Shaping an antibody against an archaeal XRE regulator

One lysine, set in a loop between helices, touches both chains of the starting antibody. It belongs to the target, an XRE family transcriptional regulator from Euryarchaeota. All structures and binding effects here are inferred by computation, not observed.

Target: MGLKSPCEEVALKVLPMIRGELARELVERGLSKKEVAEILGVTVAAISQYTKGKRGVLKDERIRENIKDLAEEIVSGKIKGDDLSRKICEICGMIRKNAEQS

Starting Fv: VH: QVQLVQSGAEVKKPGSSVKVSCKASGGEFKPPQASWVRQAPGQGLEWMGRIEFAGGTANYAQKFQGRVTITADKSTSTAYMELSSLRSEDTAVYYCARDKLFVRSLALYLDYWGQGTLVTVSS VL: DIQMTQSPSSVSASVGDRVTITCRASQGIKDYLAWYQQTPGKAPKLLIYAASTLQSGVPSRFSGSGSGTDFTLTISSLQPEDFATYYCQQQYDEIGTFGPGTKVDIK

A model of the two together, with the target as the first chain:
């Protein structure tokens, strides 16, 4: 019997929204859709939907600002490749923490 | 294909300043970052700093901190490097280069370079 | 600060020779290393990034290897256009320090 942690469940439910917001920020900063697709592990078609027709917008302004900061760090070379997943997990943790508070 | 075109050679007196431009031709800086690298006659390459166009944030090598200012104009796809309080040892060729993000490593490498600008500092 | 050294400082070689250049970092930099070629009077050109990956358009006679602190650039069969100075550059921190260069001269 496998168990899923609360972090894994939040990541599965909100990861497309985080990817969508991050994709828009990376494209605006000059990365090609192909490059963004490779960074995020999704298809170029998915990137096109995030940037043109469908918005994976998180409503929490603080969360959006953290994703904007992450995008700036990525394009500035401040995030090494294996640290990206950890940074995304940190954002997922912020969303879970907010959901636990009333 | 994007080419980086730099402003022309300059002759300067000690104590003055120089401002070198670097314009992306046939496109724009993508990702929107540029580095400046200099090379004194017969010497190696020396990284000076980098500008991120979107935020206007620059990083500088410690050696040049306080004397170098790197700026960018997004509307013209042009980066600028200004070096003040010039000395004879600042005589060098100054290069701009595009910082290319390589997505597997998420690291920056200098994949396109301008032709270089000779700055001569003499009395 | 990360210091970069290269050896040899120069090498004399003939067309067709195998040339090996080493680069050493003062601390571990994983594979965050690039190699650049500069022919006299021209701007540098990116050859290799991430220690071993060829930049697009670079001839396959160039190869890179290594990780951590010790890195090698190899030219398997030297051509006339390969007489140049070669620089390594670390990209592990935000500063991007260059090595001092290795000059490859015609023998």

Numbering runs sequentially along each chain. Binder residues are marked VH or VL, and all others belong to the target, including that lysine, K80. Each mutant is made from and compared with the best design so far, called the reference.

We begin with VH F29Q, T57K and V103P. VH F29 and T57 have no steady target contact, while VH V103 lies against E35, E38 and I39. Together the replacements increase predicted affinity, and this mutant becomes the reference. VH Q29 hydrogen-bonds to the G30 backbone, and VH P103 keeps valine's contacts, perhaps stiffening its loop. VH K57 lands near the like-charged K78. No replacement can be credited alone.

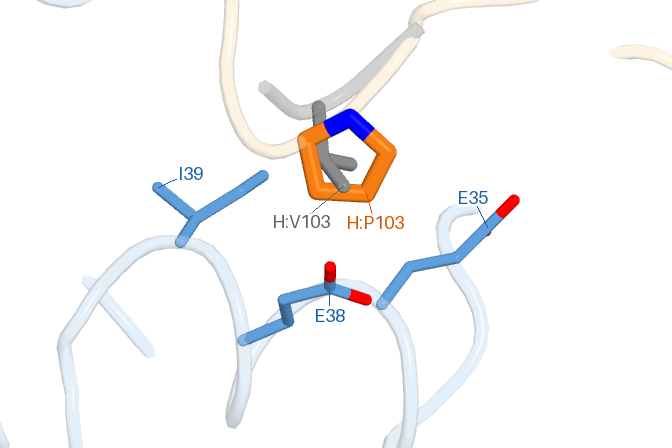
VH V103P beside target E35, E38 and I39, with the old side chain gray, the new orange and the target's residues blue. The close-ups each come from a single predicted structure, whose polar contacts are dashed; the description keeps to bonds found in a majority of the models.

Next come VH R50P, VH S105G and VL Y32W. VH R50 grazes S76, VH S105 shares a backbone hydrogen bond with G81, and VL Y32 touches K80 and hydrogen-bonds to D82. The binder is now expected to bind far less readily. No reliable pose emerges, so contacts cannot explain this, though proline may distort a strand and glycine may loosen a loop.

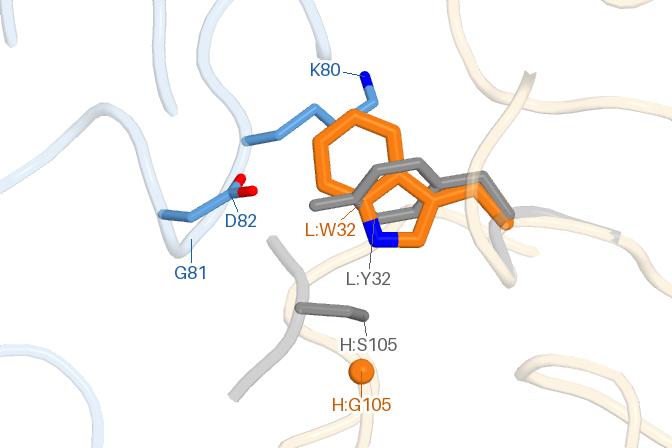
VL Y32W and VH S105G overlaid on the reference pose, near target K80, G81 and D82.

VH P32I and S105N replace a proline that brushes R29, G30 and L31, and the serine bonded to G81. The predicted interaction benefits, and both are carried forward. VH I32 settles against G30, L31 and V75, plausibly filling a hydrophobic patch better. VH N105 keeps the backbone bond, and VH Q29 gains a hydrogen bond to E35.

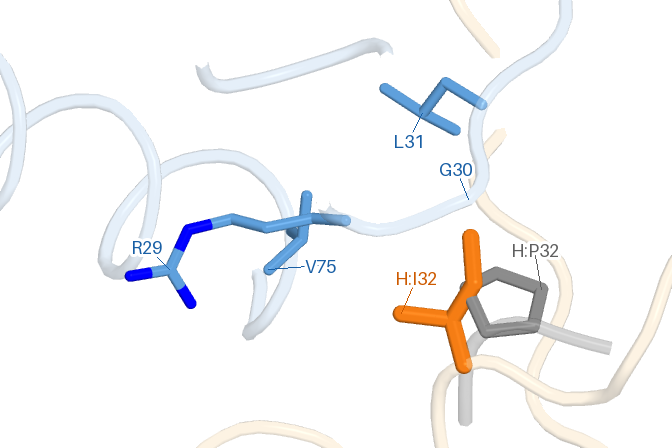
VH P32I with target R29, G30, L31 and V75.

VH A54Y enlarges a residue with no steady contact. The resulting binder is predicted to be tighter and becomes the reference. Tyrosine lies against E28 and R29 and hydrogen-bonds to E28. Its reach and hydroxyl probably outweigh the salt bridge lost between VH E52 and R29.

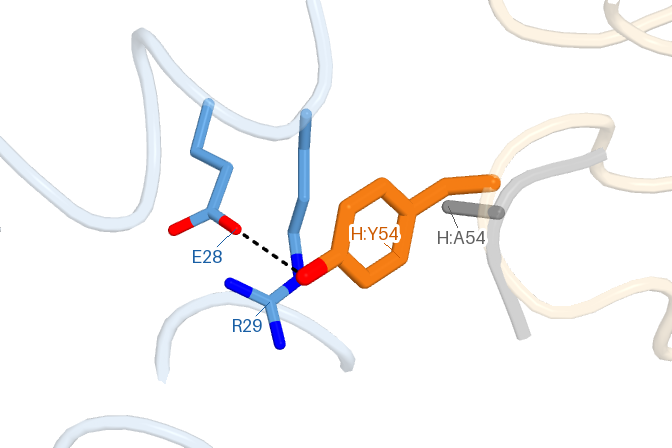
VH A54Y with target E28 and R29.

VH G55S alters the neighbouring glycine, which has no lasting partner. Predicted binding is on par with the reference, which stays. Serine only grazes E72, apparently too lightly to matter.

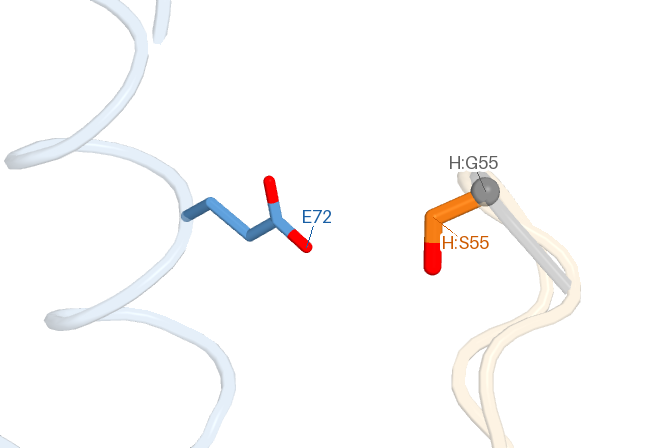
VH G55S with target E72.

Consider VH E52L with R104A. VH E52 rests on V75 near the like-charged E72, and VH R104 skims E38. Predicted affinity stands below the reference. Leucine meets S76 and alanine still skims E38, but VH Q29 loses its hydrogen bonds and VH I32 leaves G30. Those losses may outweigh any relief of repulsion.

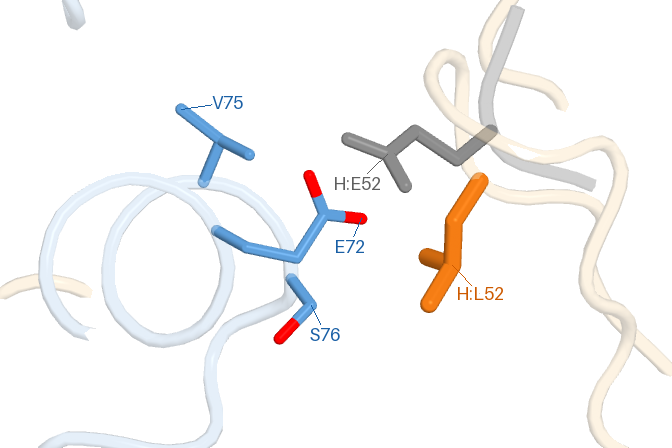
VH E52L with target E72, V75 and S76.

VL Q91Y changes a glutamine that has no steady contact in the reference. It decreases predicted affinity. Tyrosine finds no partner either, and salt bridges appear from VH E52 to R29 and VH R104 to E38, so the contacts leave the decline unexplained.

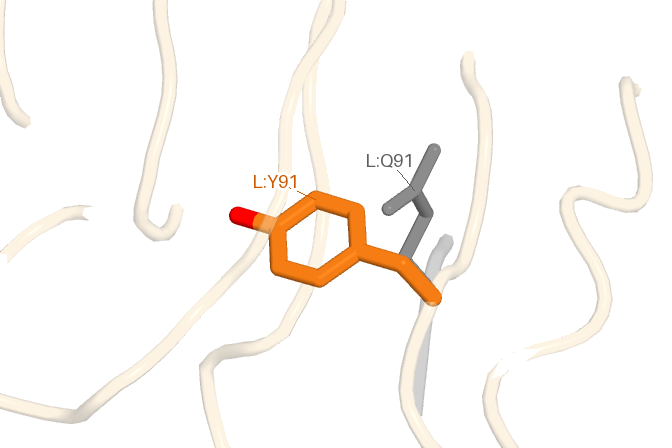
VL Q91Y, with no target residue close enough to draw.

Now take VH K57T, VH L106N and VL Y32W. VH K57 sits near K78, VH L106 nestles among I39, I79, G81 and L84, and VL Y32 touches K80 and bonds to the G81 backbone. This mutant is expected to bind much less readily. Threonine makes no contact, asparagine only skims the pocket, and tryptophan meets I79 and K80 without a hydrogen bond. The VH N105 bond to G81 also goes. A polar amide in a hydrophobic pocket is a likely culprit, though it is not isolated.

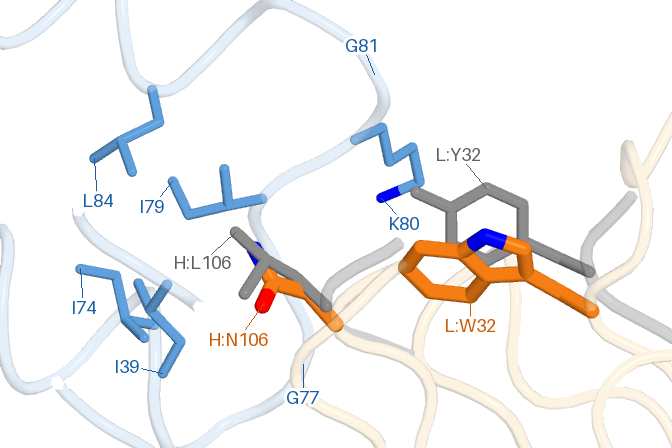
VH L106N and VL Y32W around target I39, I79, K80, G81 and L84.

VH E52L, G55S and R104A together replace the glutamate on V75, the uncontacted glycine and the arginine skimming E38. The modelled interaction is essentially unaffected, and the reference stays. Leucine touches E72 and V75, serine hydrogen-bonds to E72, and alanine loses touch. Serine seems to offset the other two replacements' cost, although it offers nothing alone.

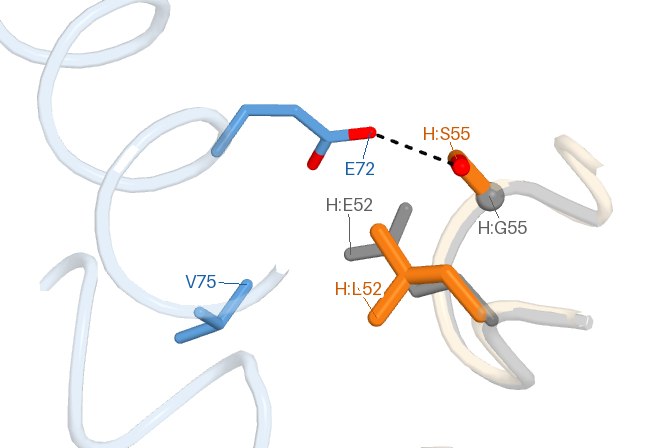
VH E52L and G55S with target E72 and V75.

VH L108Y and VL Y32W replace the leucine on S76 and G77 and the tyrosine at K80 and G81. The mutant is predicted to be about as tight as the reference and is not kept. VH Y108 bonds to the V75 backbone as VH Q33 lets go. VL W32 retains K80, and VL E94 gains a salt bridge to K78, but contacts with G81 are lost. Gains and losses seem to cancel.

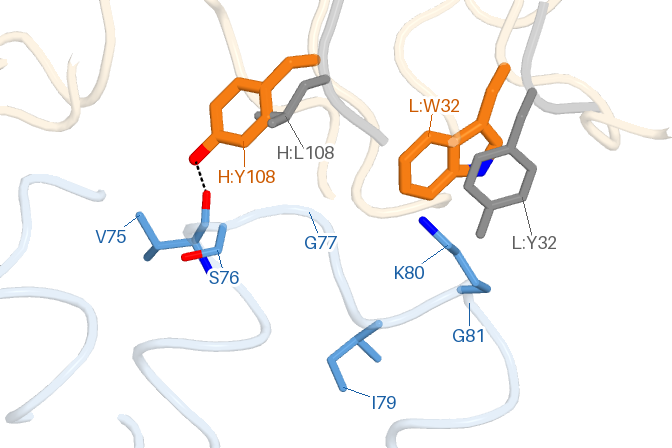
VH L108Y and VL Y32W along target V75, S76, G77, K80 and G81.

VH Q33Y replaces the glutamine that hydrogen-bonds to the V75 backbone. Predicted binding is far worse than the reference's. Tyrosine bonds to E72 instead and touches V75 and S76. These contacts look reasonable and do not explain the drop, but the large, rigid ring may fit poorly here.

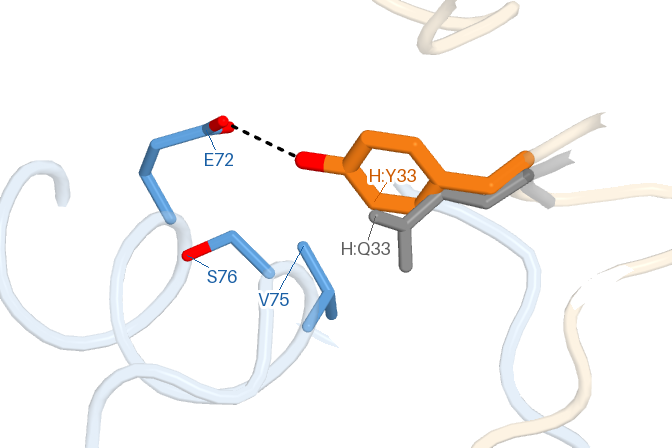
VH Q33Y with target E72, V75 and S76.

VH L101V and P103N change the leucine on L31 and the proline against E35, E38 and I39. Computed affinity stands far below the reference. The shorter valine meets V75 instead of L31, and asparagine retains only E38. Uncovering the hydrophobic L31 and I39 is a plausible cause.

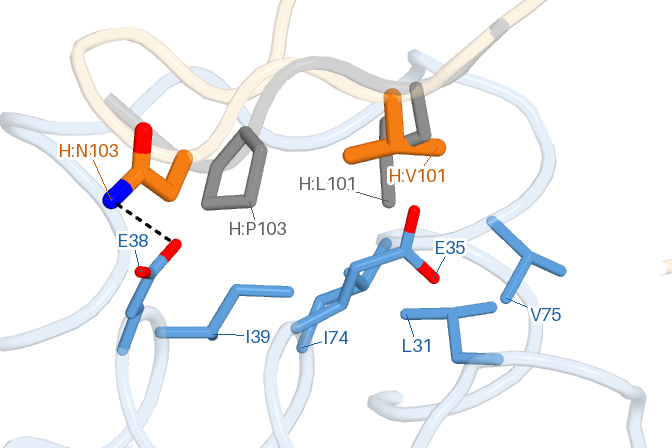
VH L101V and P103N with target L31, E35, E38, I39 and V75.

VH E28T changes a binder glutamate with no steady contact. It does not appreciably alter predicted affinity and is not kept. Threonine makes no contact either, as expected for a position outside the interface.

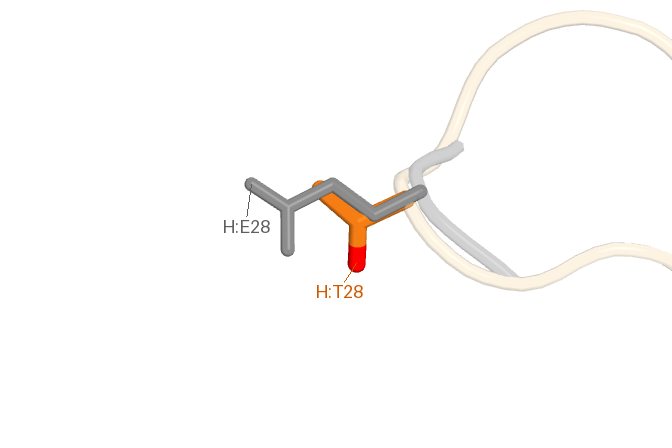
VH E28T, with no target residue close enough to draw.

VH L101E and L106K replace the leucines on L31 and in the pocket lined by I39, I79 and L84. The binder is expected to bind far less readily. No dependable pose is found, but burying charges against hydrophobic surfaces is generally costly.

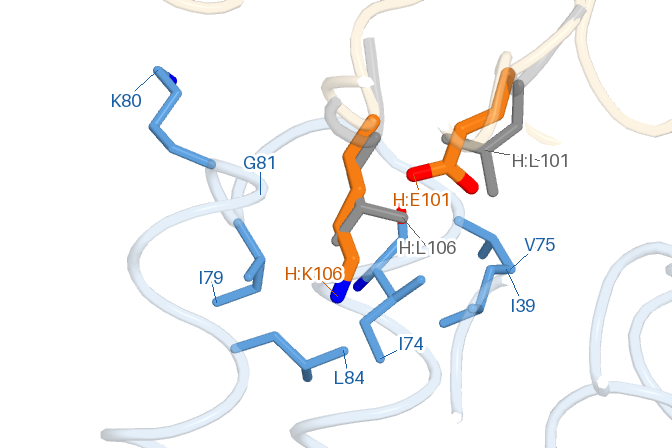
VH L106K and L101E overlaid on the reference pose, near target I39, V75, I79 and L84.

VH Q33L and Y54R replace the glutamine bonded to V75 and the tyrosine on E28 and R29. The predicted interaction is little affected, so the reference stays. Leucine rests on S76, while arginine forms a salt bridge with E28 but lies against the like-charged R29. The V75 bond thus looks dispensable in this pairing, suggesting that tyrosine's problem at VH 33 is its shape.

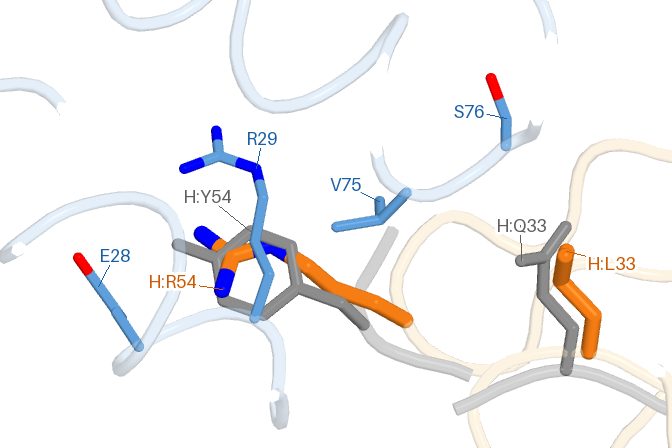
VH Q33L and Y54R with target E28, R29, V75 and S76.

VH E52L, VH G55S and VL Q91Y change the glutamate near E72 and V75 and two residues without steady contacts. This binder is predicted to be about as tight as the reference and is not adopted. Leucine touches E72 and S76, serine again bonds to E72, and tyrosine stays out of contact. The VH pair may compensate for the cost VL Q91Y carries alone.

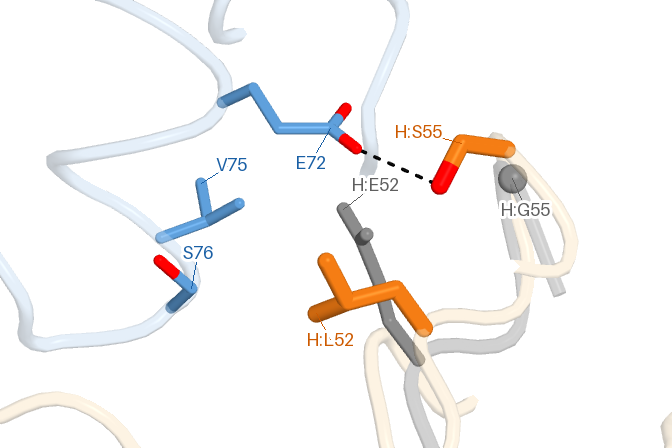
VH E52L and G55S with target E72, V75 and S76.

VH Q29F, I32P and P103I replace the glutamine bonded to G30 and E35, the isoleucine on G30 and L31, and the proline against E35, E38 and I39. Predicted binding is far worse than the reference's. Phenylalanine makes no contact, VH P32 touches only R29, and the VH N105 bond to G81 disappears. VH I103 keeps proline's partners, so the contacts point more toward the two reversions, without proving it.

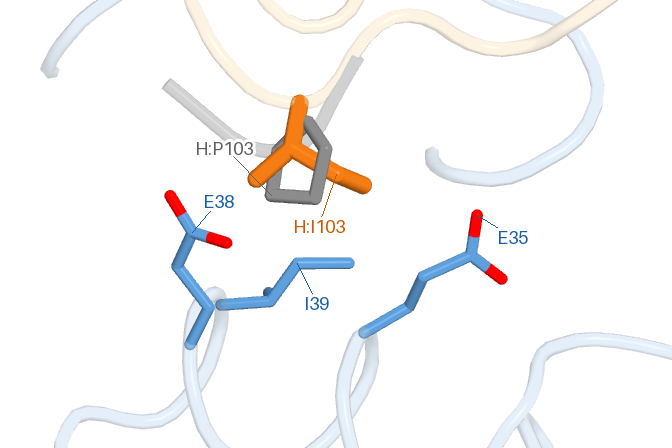
VH P103I with target E35, E38 and I39.

The best design overall carries VH F29Q, P32I, A54Y, T57K, V103P and S105N, with VL unchanged. It is predicted to bind far better than the start, with moderate confidence in the modelled interface.

Final Fv: VH: QVQLVQSGAEVKKPGSSVKVSCKASGGEQKPIQASWVRQAPGQGLEWMGRIEFYGGKANYAQKFQGRVTITADKSTSTAYMELSSLRSEDTAVYYCARDKLFPRNLALYLDYWGQGTLVTVSS VL: DIQMTQSPSSVSASVGDRVTITCRASQGIKDYLAWYQQTPGKAPKLLIYAASTLQSGVPSRFSGSGSGTDFTLTISSLQPEDFATYYCQQQYDEIGTFGPGTKVDIK

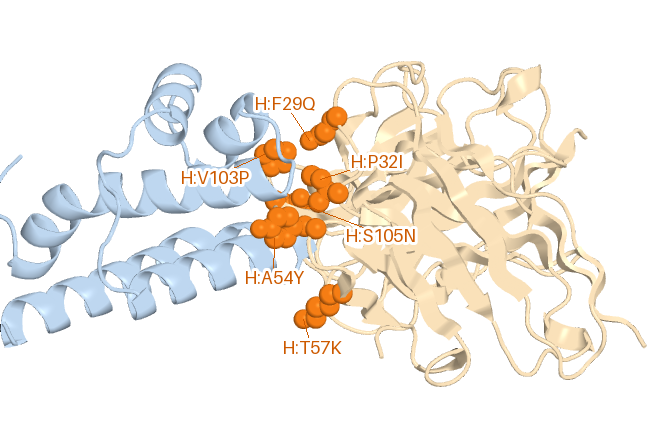
The final complex, with the target pale blue, the binder pale orange and side chains that differ from the start as orange spheres.

The predictions favor a hydrophobic centre: leucine at VH 106 among I39, I79 and L84, leucine at VH 101 and isoleucine at VH 32 on L31, and proline at VH 103 against I39. Around it they favor hydrogen-bonding partners: glutamine at VH 29 for G30 and E35, and tyrosine at VH 54 for E28 and R29, the only gain traced to a single replacement. The best model also keeps the VH 105 backbone bond to G81, VL Y32 and Y92 on K80, and salt bridges from VH K100 to E35 and VL K30 to D82.

The predictions argue against tyrosine at VH 33 or, on its own, at VL 91. They also disfavor polar or charged side chains at VH 101, 103 and 106, although those replacements appear only in combinations.